Mutating a minibinder against an Asp23/Gls24 family protein

The target, an Asp23/Gls24 family envelope stress response protein from Eubacteriales: MADRKDYLVQSLENGNIWISEEVIASIAALAVRDVDGVYGLSTSATLDLGNIIGKKNLRRGIKVNIDGEKIDISCNLVVKYGEAVMDIAKQVQEAINSEVTSMTGITPNKININVCGVATPKTATK

The starting minibinder, 63 residues long: QRIFRAYLDDKGRFFYVNADTNRMFFRPPSSLRDGDEVSATLVFTNKKGKSIRAEVIFEYRAP

Predicted starting complex, target first:
């Protein structure tokens, strides 16, 4: 009888599906990838060019904590130059909420978007 | 409201579709017993038709 702390369980007709934090992060990454104005994510709350994760690997910049049926999601957002930062952050939060709910049926408990920086023309070009 | 698809090939992986869809399915191979766990590939699809494929653990429960 498995008791998996880091898994979301979903009941199905012939049994149960256990969904890992990594899968939830992948779903969230799909949502983030579709938001215009996102430059990338950071592995750190402080912007550092060495820690920026591009759109192909966004899952690695998304942290997921599952406690029973409570899903907490967080990421460190880097916004593209020239964007309305708070609007993009809100769009990211809404996209993650919608995508996780749509795909798993469980609405996230918290979605914390930390805007850690903006990609400047110097960082985005050249 | 939720759409789940467990994709299982015809060589021992199971094909699952959420009971709320127009398509019901299907039986595990006869070798699975109550409480068995197998790795299954799910296709998670959102309402806009975008999908990911991800490995999950399927825990079989006999009827």
């Amino acid at each position: 009888m498995a008791d998996r702390k880091d898994y979301l369980v979903q009941s199905l007709e012939n049994g149960n599906i256990w969904i890992s934090e990594e899968v939830i992060a992948s779903i969230a990454a799909l949502a983030v990838r579709d938001v215009d104005g996102v430059y990338g994510l950071s592995t750190s709350a402080t912007l550092d060019l060495g820690n920026i994760i591009g759109k192909k690997n966004l899952r690695r910049g998304i942290k997921v904590n599952i406690d029973g049926e409570k899903i907490d999601i967080s990421c460190n957002l880097v916004v593209k130059y020239g964007e309305a930062v708070m609007d993009i952050a809100k769009q990211v939060q809404e996209a993650i909420n919608s995508e996780v709910t749509s795909m798993t049926g469980i609405t996230p408990n918290k979605i914390n978007i930390n805007v850690c920086g903006v990609a400047t023309p110097k960082t985005a070009t050249k | 409201q939720r759409i789940f698809r467990a994709y299982l090939d015809d060589k021992g992986r199971f094909f699952y579709v959420n009971a709320d869809t127009n398509r019901m399915f299907f039986r595990p191979p006869s070798s699975l017993r109550d409480g068995d766990e197998v790795s299954a590939t799910l296709v998670f699809t959102n309402k806009k038709g975008k999908s990911i494929r991800a490995e999950v653990i399927f825990e079989y429960r006999a009827p």

The site has two parts. Strand 5 of the binder pairs, backbone to backbone, with the target strand carrying N16 and W18. Alongside, binder F44, I52 and A54 cover a helical patch formed by target V23, S26, I27, L30 and M103, with the acidic D34 and E99 at its rim. All structures and binding outcomes here are computed, not measured. Each round mutates the working design, meaning the best binder so far.

Round 1. After D20R/E37R, the binder is predicted to lose affinity relative to the starting design, which stays. Binder E37, on strand 4, forms a salt bridge with target R4, while loop residue D20 has no stable contact. The variant cannot be placed reliably, but an arginine facing R4 would plausibly turn attraction into repulsion.

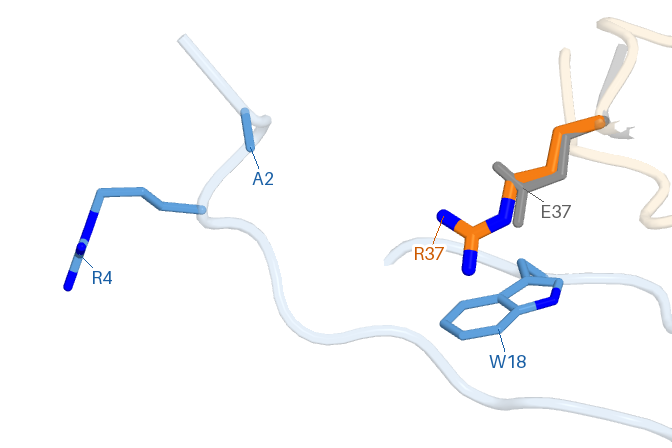
E37R beside target A2, R4 and W18, with the old side chain gray, the new one orange and target residues blue. The close-ups each come from a single predicted structure, whose polar contacts are dashed; some don't hold up in repeat predictions, and the text doesn't count them.

Round 2. Judged against the working design, the M24D/F44V variant's predicted hold is far looser, and its pose is uncertain. Binder F44, on strand 4, lies against target V23, I27 and M103, a hydrophobic surface that valine is probably too short to cover. M24D also puts a negative charge where strand 3 grazes target E13, so either mutation could contribute.

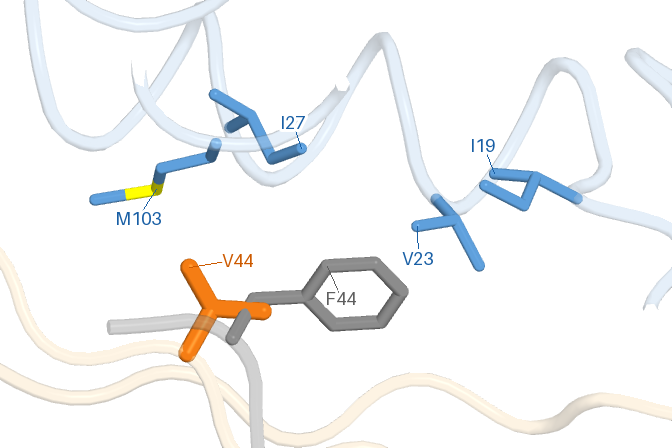
F44V with target I19, V23, I27 and M103.

Round 3. When E59F/Y60F is introduced on strand 5, the modelled complex is much weaker, with no dependable geometry. Binder E59 pairs with the backbone of target N16 and also hydrogen bonds to N16 and W18, polar work that a phenylalanine side chain cannot do. Binder Y60 only brushes target N14 and G15, though its hydroxyl may matter too.

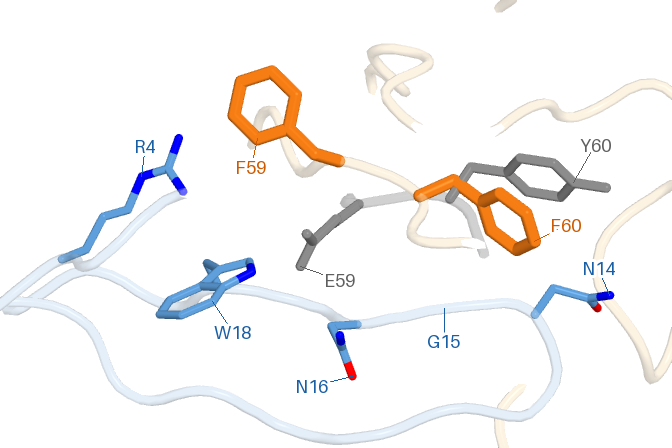
E59F/Y60F in an overlay with target R4, N14, G15, N16 and W18.

Round 4. For V56I/I57L, the interface is predicted to bind far worse. Binder V56 rests on target I17, while I57 contacts target Y7 and pairs with the backbone of W18. Extra bulk at 56 or lost beta branching at 57 might disturb the paired strands, but there is no trustworthy pose to check.

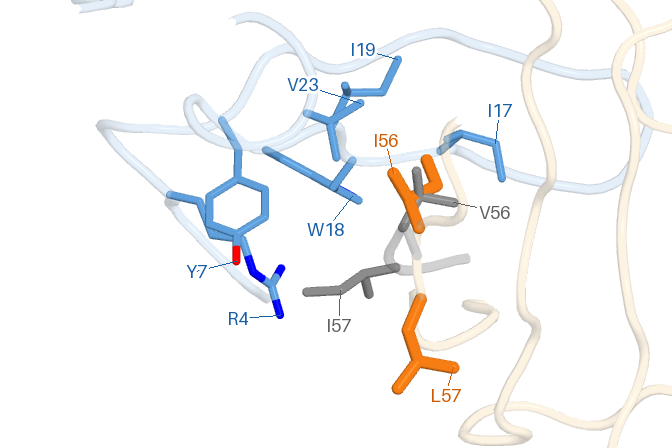
V56I/I57L in an overlay with target R4, Y7, I17, W18, I19 and V23.

Round 5. F4I/F26M shifts predicted binding favorably, and both mutations enter the working design. Binder F4, on strand 1, skims target M103, and loop residue F26 skims target N14. Neither replacement keeps a persistent contact, so the interface does not explain the gain.

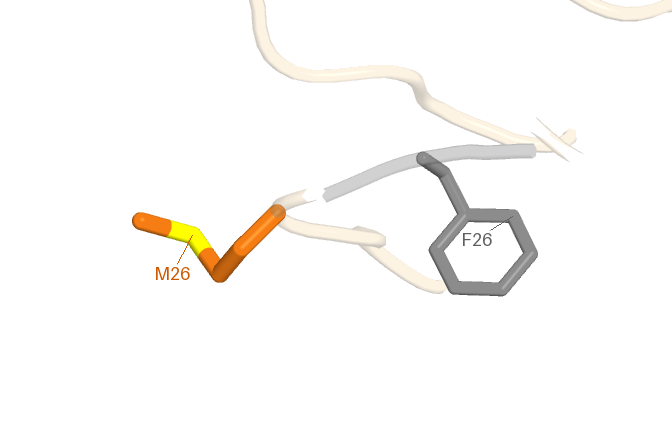
F26M in an overlay, with no target residue near enough to draw.

Round 6. Benchmarked against the working design, R27D/I52L ranks higher for predicted binding and is carried forward. On strand 5, binder I52 sits against target S26 and I27, whereas leucine only lightly meets L30, E99 and M103. Loop position 27 of the binder has no stable contact either way. Closer packing is not evident, and neither mutation can take sole credit.

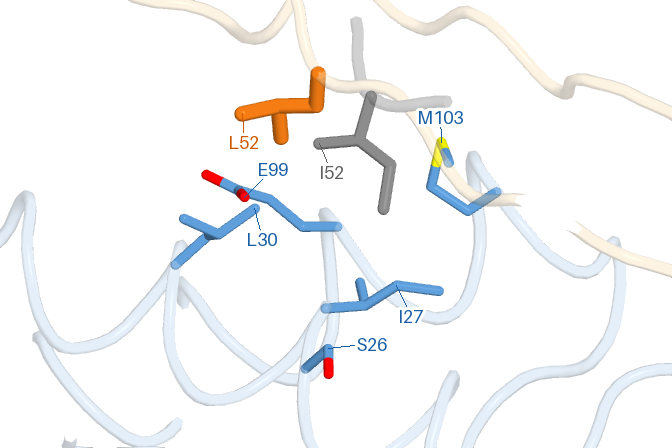
I52L with target S26, I27, L30, E99 and M103.

Round 7. After E37R/K50R, the binder is expected to lose affinity, so the pair is dropped. Binder position 37 trades its salt bridge to target R4 and contact with M1 for packing against W18. On strand 5, R50 keeps the lysine's bridge to target D34 and adds packing on L30, R33 and D34, but comes close to the positive charge of R33. Either electrostatic change could be costly.

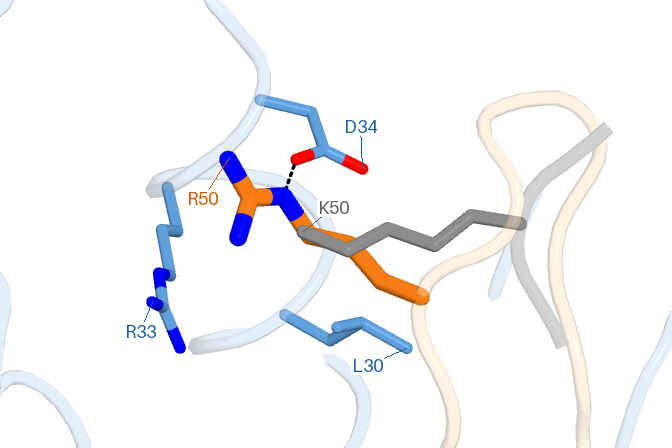
K50R with target L30, R33 and D34.

Round 8. The F44N/E59N variant's computed hold is far looser than the working design's, and no reliable pose emerges. Binder F44, here against target S102 and M103, becomes small and polar, a poor match for methionine. Asparagine at binder position 59 may be too short to keep the glutamate's hydrogen bonds to target N16 and W18.

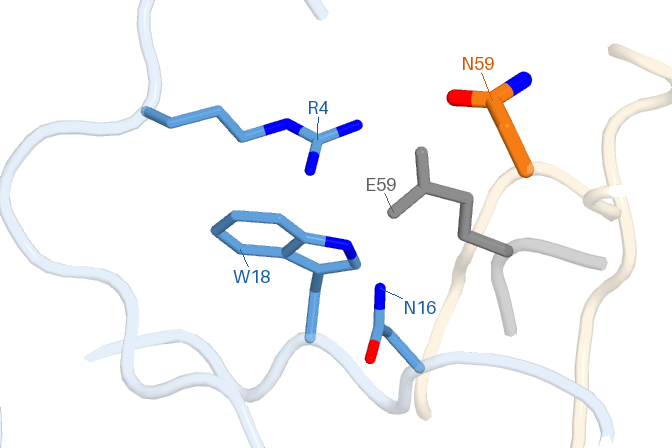
E59N in an overlay with target R4, N16 and W18.

Round 9. When F14S/K50Y is introduced, the predicted complex is weaker. Serine on strand 2 loses the contact that binder F14 makes with target L12. Tyrosine at 50 leans on target D34 but cannot replace the lysine's salt bridge. A new contact between binder R2 and target M103 apparently does not compensate.

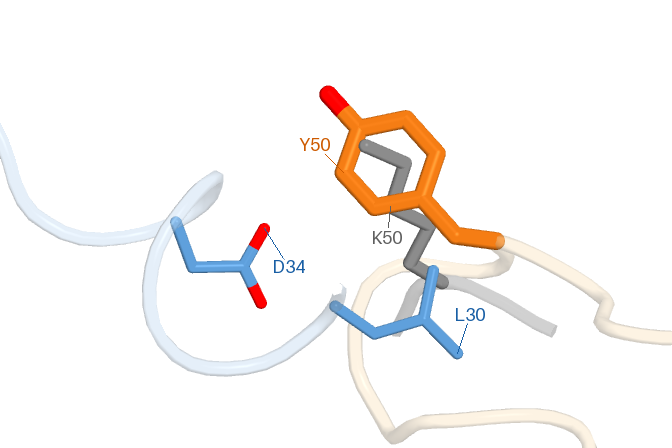
K50Y with target L30 and D34.

Round 10. For L42A/K50R, the modelled interface binds better, and this becomes the working design. Where the lysine bridges only to target D34, arginine bridges to both D34 and E99, lies along L30 and hydrogen bonds to its backbone. The broad guanidinium group seems well suited to this acidic rim. Alanine on strand 4 gives up the leucine's glancing contacts with target I17, I19 and M103. K50R was also in the losing pair of round 7, so the accompanying mutation evidently matters.

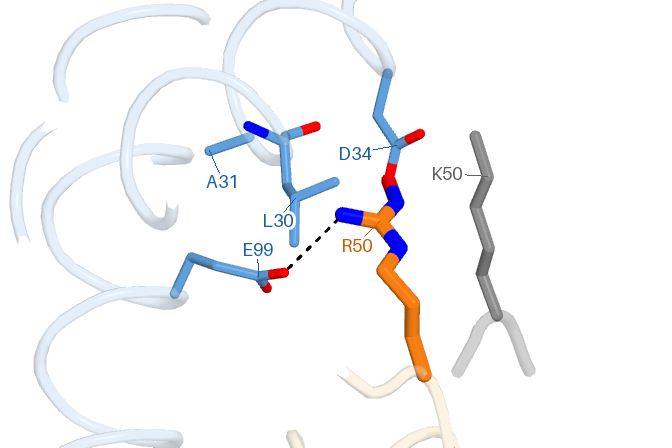
K50R with target L30, A31, D34 and E99.

Round 11. I4L/D20R, placed in the working design, shifts predicted binding sharply for the worse. Neither position holds a target contact before or after. Elsewhere, binder Y16 loses its hydrogen bond to target N14, and binder L8 meets target L12 as binder F58 leaves it. This suggests an indirect effect on how the binder sits.

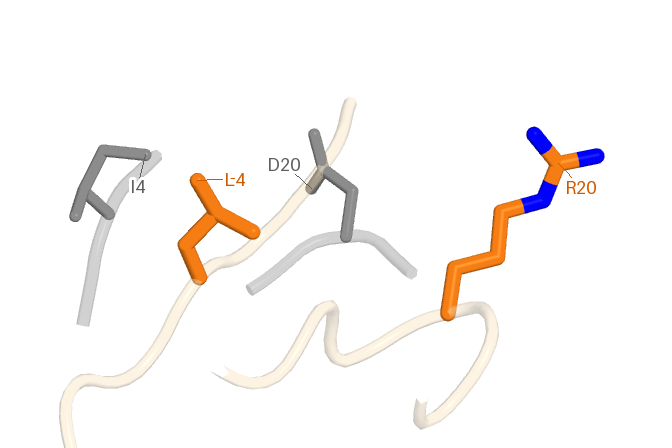
I4L/D20R in an overlay, with no target residue within drawing range.

Round 12. Against the working design, L52F/Y60F ranks far lower for predicted binding. Binder L52 by now nestles against target S26, I27 and L30, and phenylalanine keeps these and adds M103. Position 60 still just brushes target N14 and G15. Binder I57 gains target Y7, while F58 loses target L12. The contacts hardly account for so large a drop.

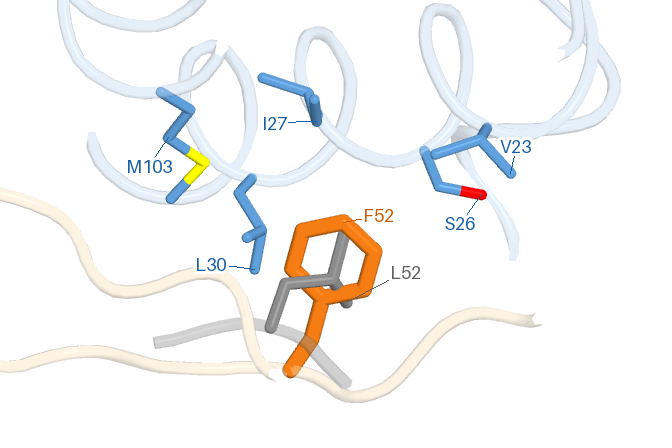
L52F with target V23, S26, I27, L30 and M103.

Round 13. After A19P/T41I, the binder shows a large loss in computed affinity. Neither loop position 19 nor strand 4 position 41 engages the target in either form, yet the changes at binder Y16, F58 and L8 repeat those of round 11. Proline might restrict the loop, or isoleucine might alter the sheet's packing.

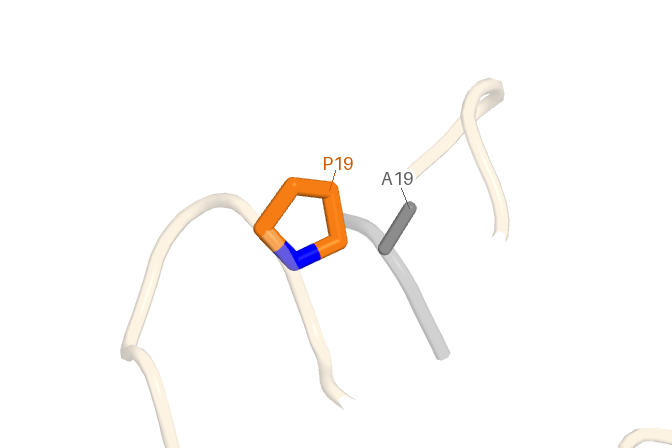
A19P, with no target residue close enough to show.

Round 14. Judged against the working design, the D20R/K47R variant's predicted hold is neither firmer nor looser, and it is not adopted. Binder loop residue 47 hydrogen bonds to target S102 through its backbone, which arginine does as readily as lysine. Position 20 remains without a lasting contact.

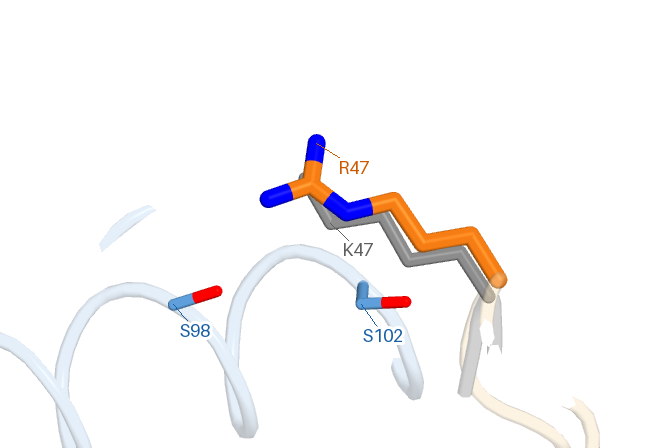
K47R with target S98 and S102.

Round 15. When I3R/D20R is introduced, the modelled complex is about as tight, and the working design stands. Neither loop position engages the target before or after, although packing lapses between binder N46 and target E99, and between binder F58 and target L12. D20R has now appeared in two neutral pairs, which points suspicion at E37R in round 1 and I4L in round 11.

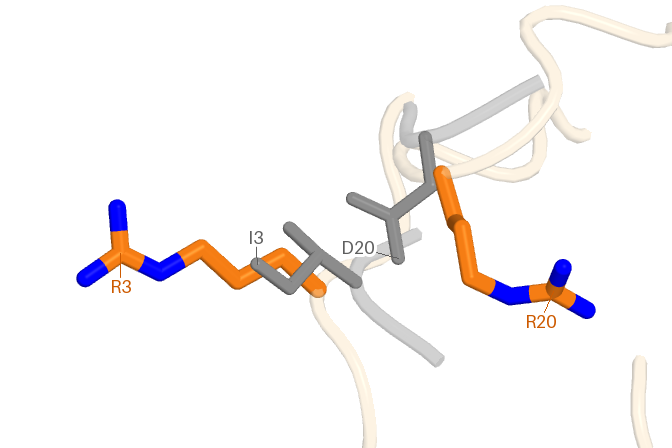
I3R/D20R, with no target residue near enough to draw.

Round 16. For R50K/L52I, the interface is predicted to bind far worse. Both positions revert to their starting residues. Lysine keeps the bridge to target D34 but loses E99 and L30, while isoleucine retains target I27 and L30 but not S26. The changes at binder Y16, F58 and L8 recur, and I57 gains target Y7. A poorer grip on the helices is a likely cause, though the two mutations cannot be separated.

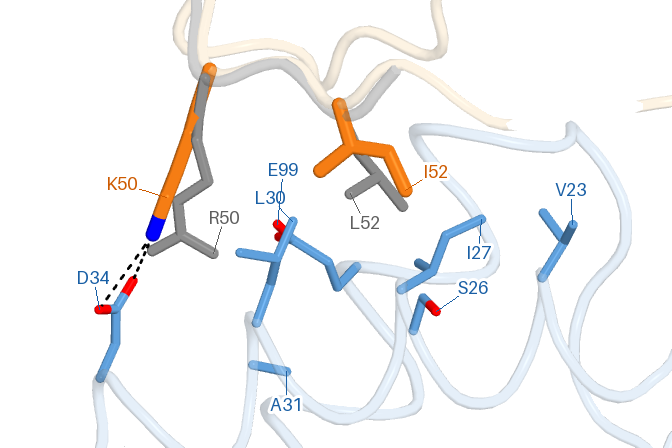
R50K/L52I with target V23, S26, I27, L30, A31, D34 and E99.

Round 17. I57V/Y60V gives a strongly unfavorable shift in predicted binding. Binder V57 preserves the backbone bond to target W18, and V60 grazes target N14 and G15 as the tyrosine does. Binder F58 leaves target L12, but that also happens without penalty in round 15, so the loss is largely unexplained.

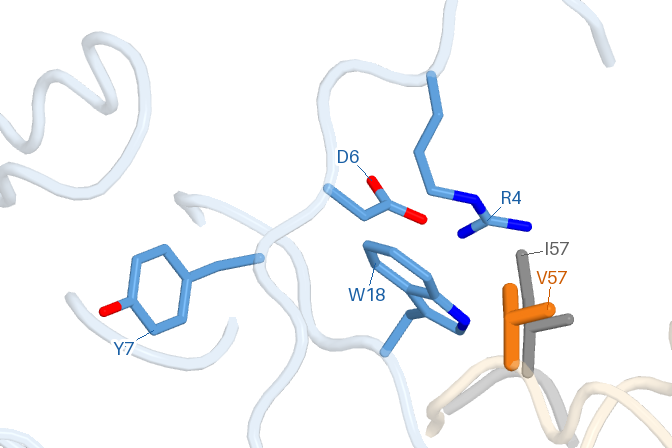
I57V with target R4, D6, Y7 and W18.

Round 18. Benchmarked against the working design, R50L/E59L ranks far lower for computed binding. Binder L50 still touches target L30 but loses both salt bridges and the hydrogen bond. Binder L59 keeps its backbone pairing with target N16, but exchanges the other hydrogen bonds for packing on W18. Binder R61 also loses its bond to the backbone of target L12, while I57 gains target Y7. Hydrophobic contact seems a poor substitute for these polar interactions.

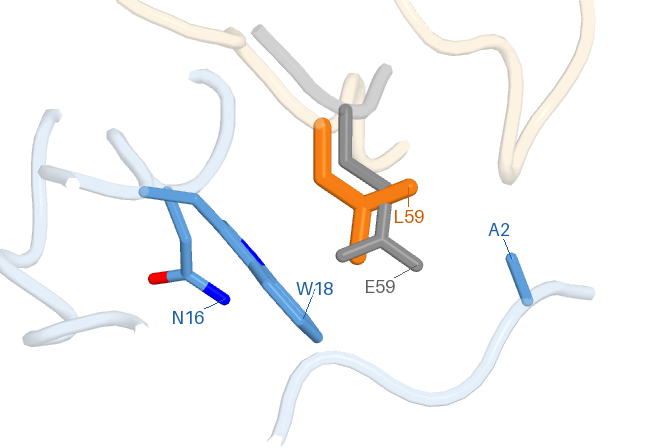
E59L with target A2, N16 and W18.

The best design overall comes from round 10 and carries F4I/F26M/R27D/L42A/K50R/I52L. It is predicted to bind far better than the start, with a confidently modelled interface.

Its sequence: QRIIRAYLDDKGRFFYVNADTNRMFMDPPSSLRDGDEVSATAVFTNKKGRSLRAEVIFEYRAP

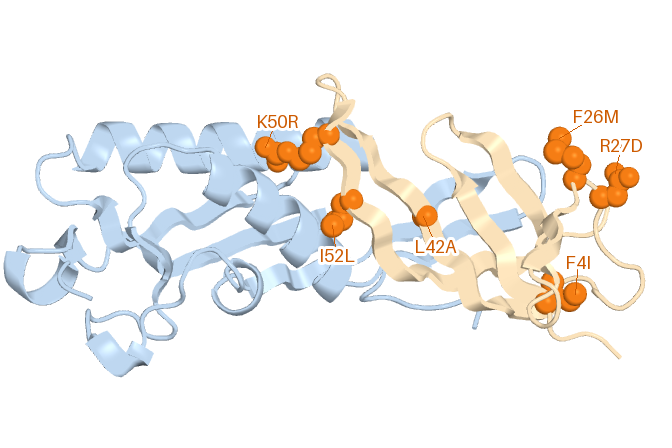
The final complex, with the target pale blue, the binder pale orange and side chains that differ from the start as orange spheres.

Along the target's strand, the predictions favor backbone pairing from binder I57, E59 and R61 to target W18, N16 and N14. Hydrophobic V56 and F58 cover target I17, and glutamate at 59 adds hydrogen bonds to target N16 and W18. Nearby, the binder's aromatic F14 and Y16 engage target L12 and N14, and an acid at binder position 37 meets target R4.

On the helices, they favor a large aromatic at binder position 44 over target I19, V23, I27 and M103, with leucine at 52 and alanine at 54 completing the cover. At the rim, arginine at binder position 50 spans target D34 and E99, while binder N46 and the backbone of K47 hydrogen bond to target E99 and S102.

The predictions disfavor variants with arginine at binder position 37, a small residue at 44, or uncharged residues at 50 or 59. Even conservative changes involving 56, 57 and 60 fare badly, as do some away from the interface. Because every mutation is tried in a pair, these preferences at single positions remain inferences.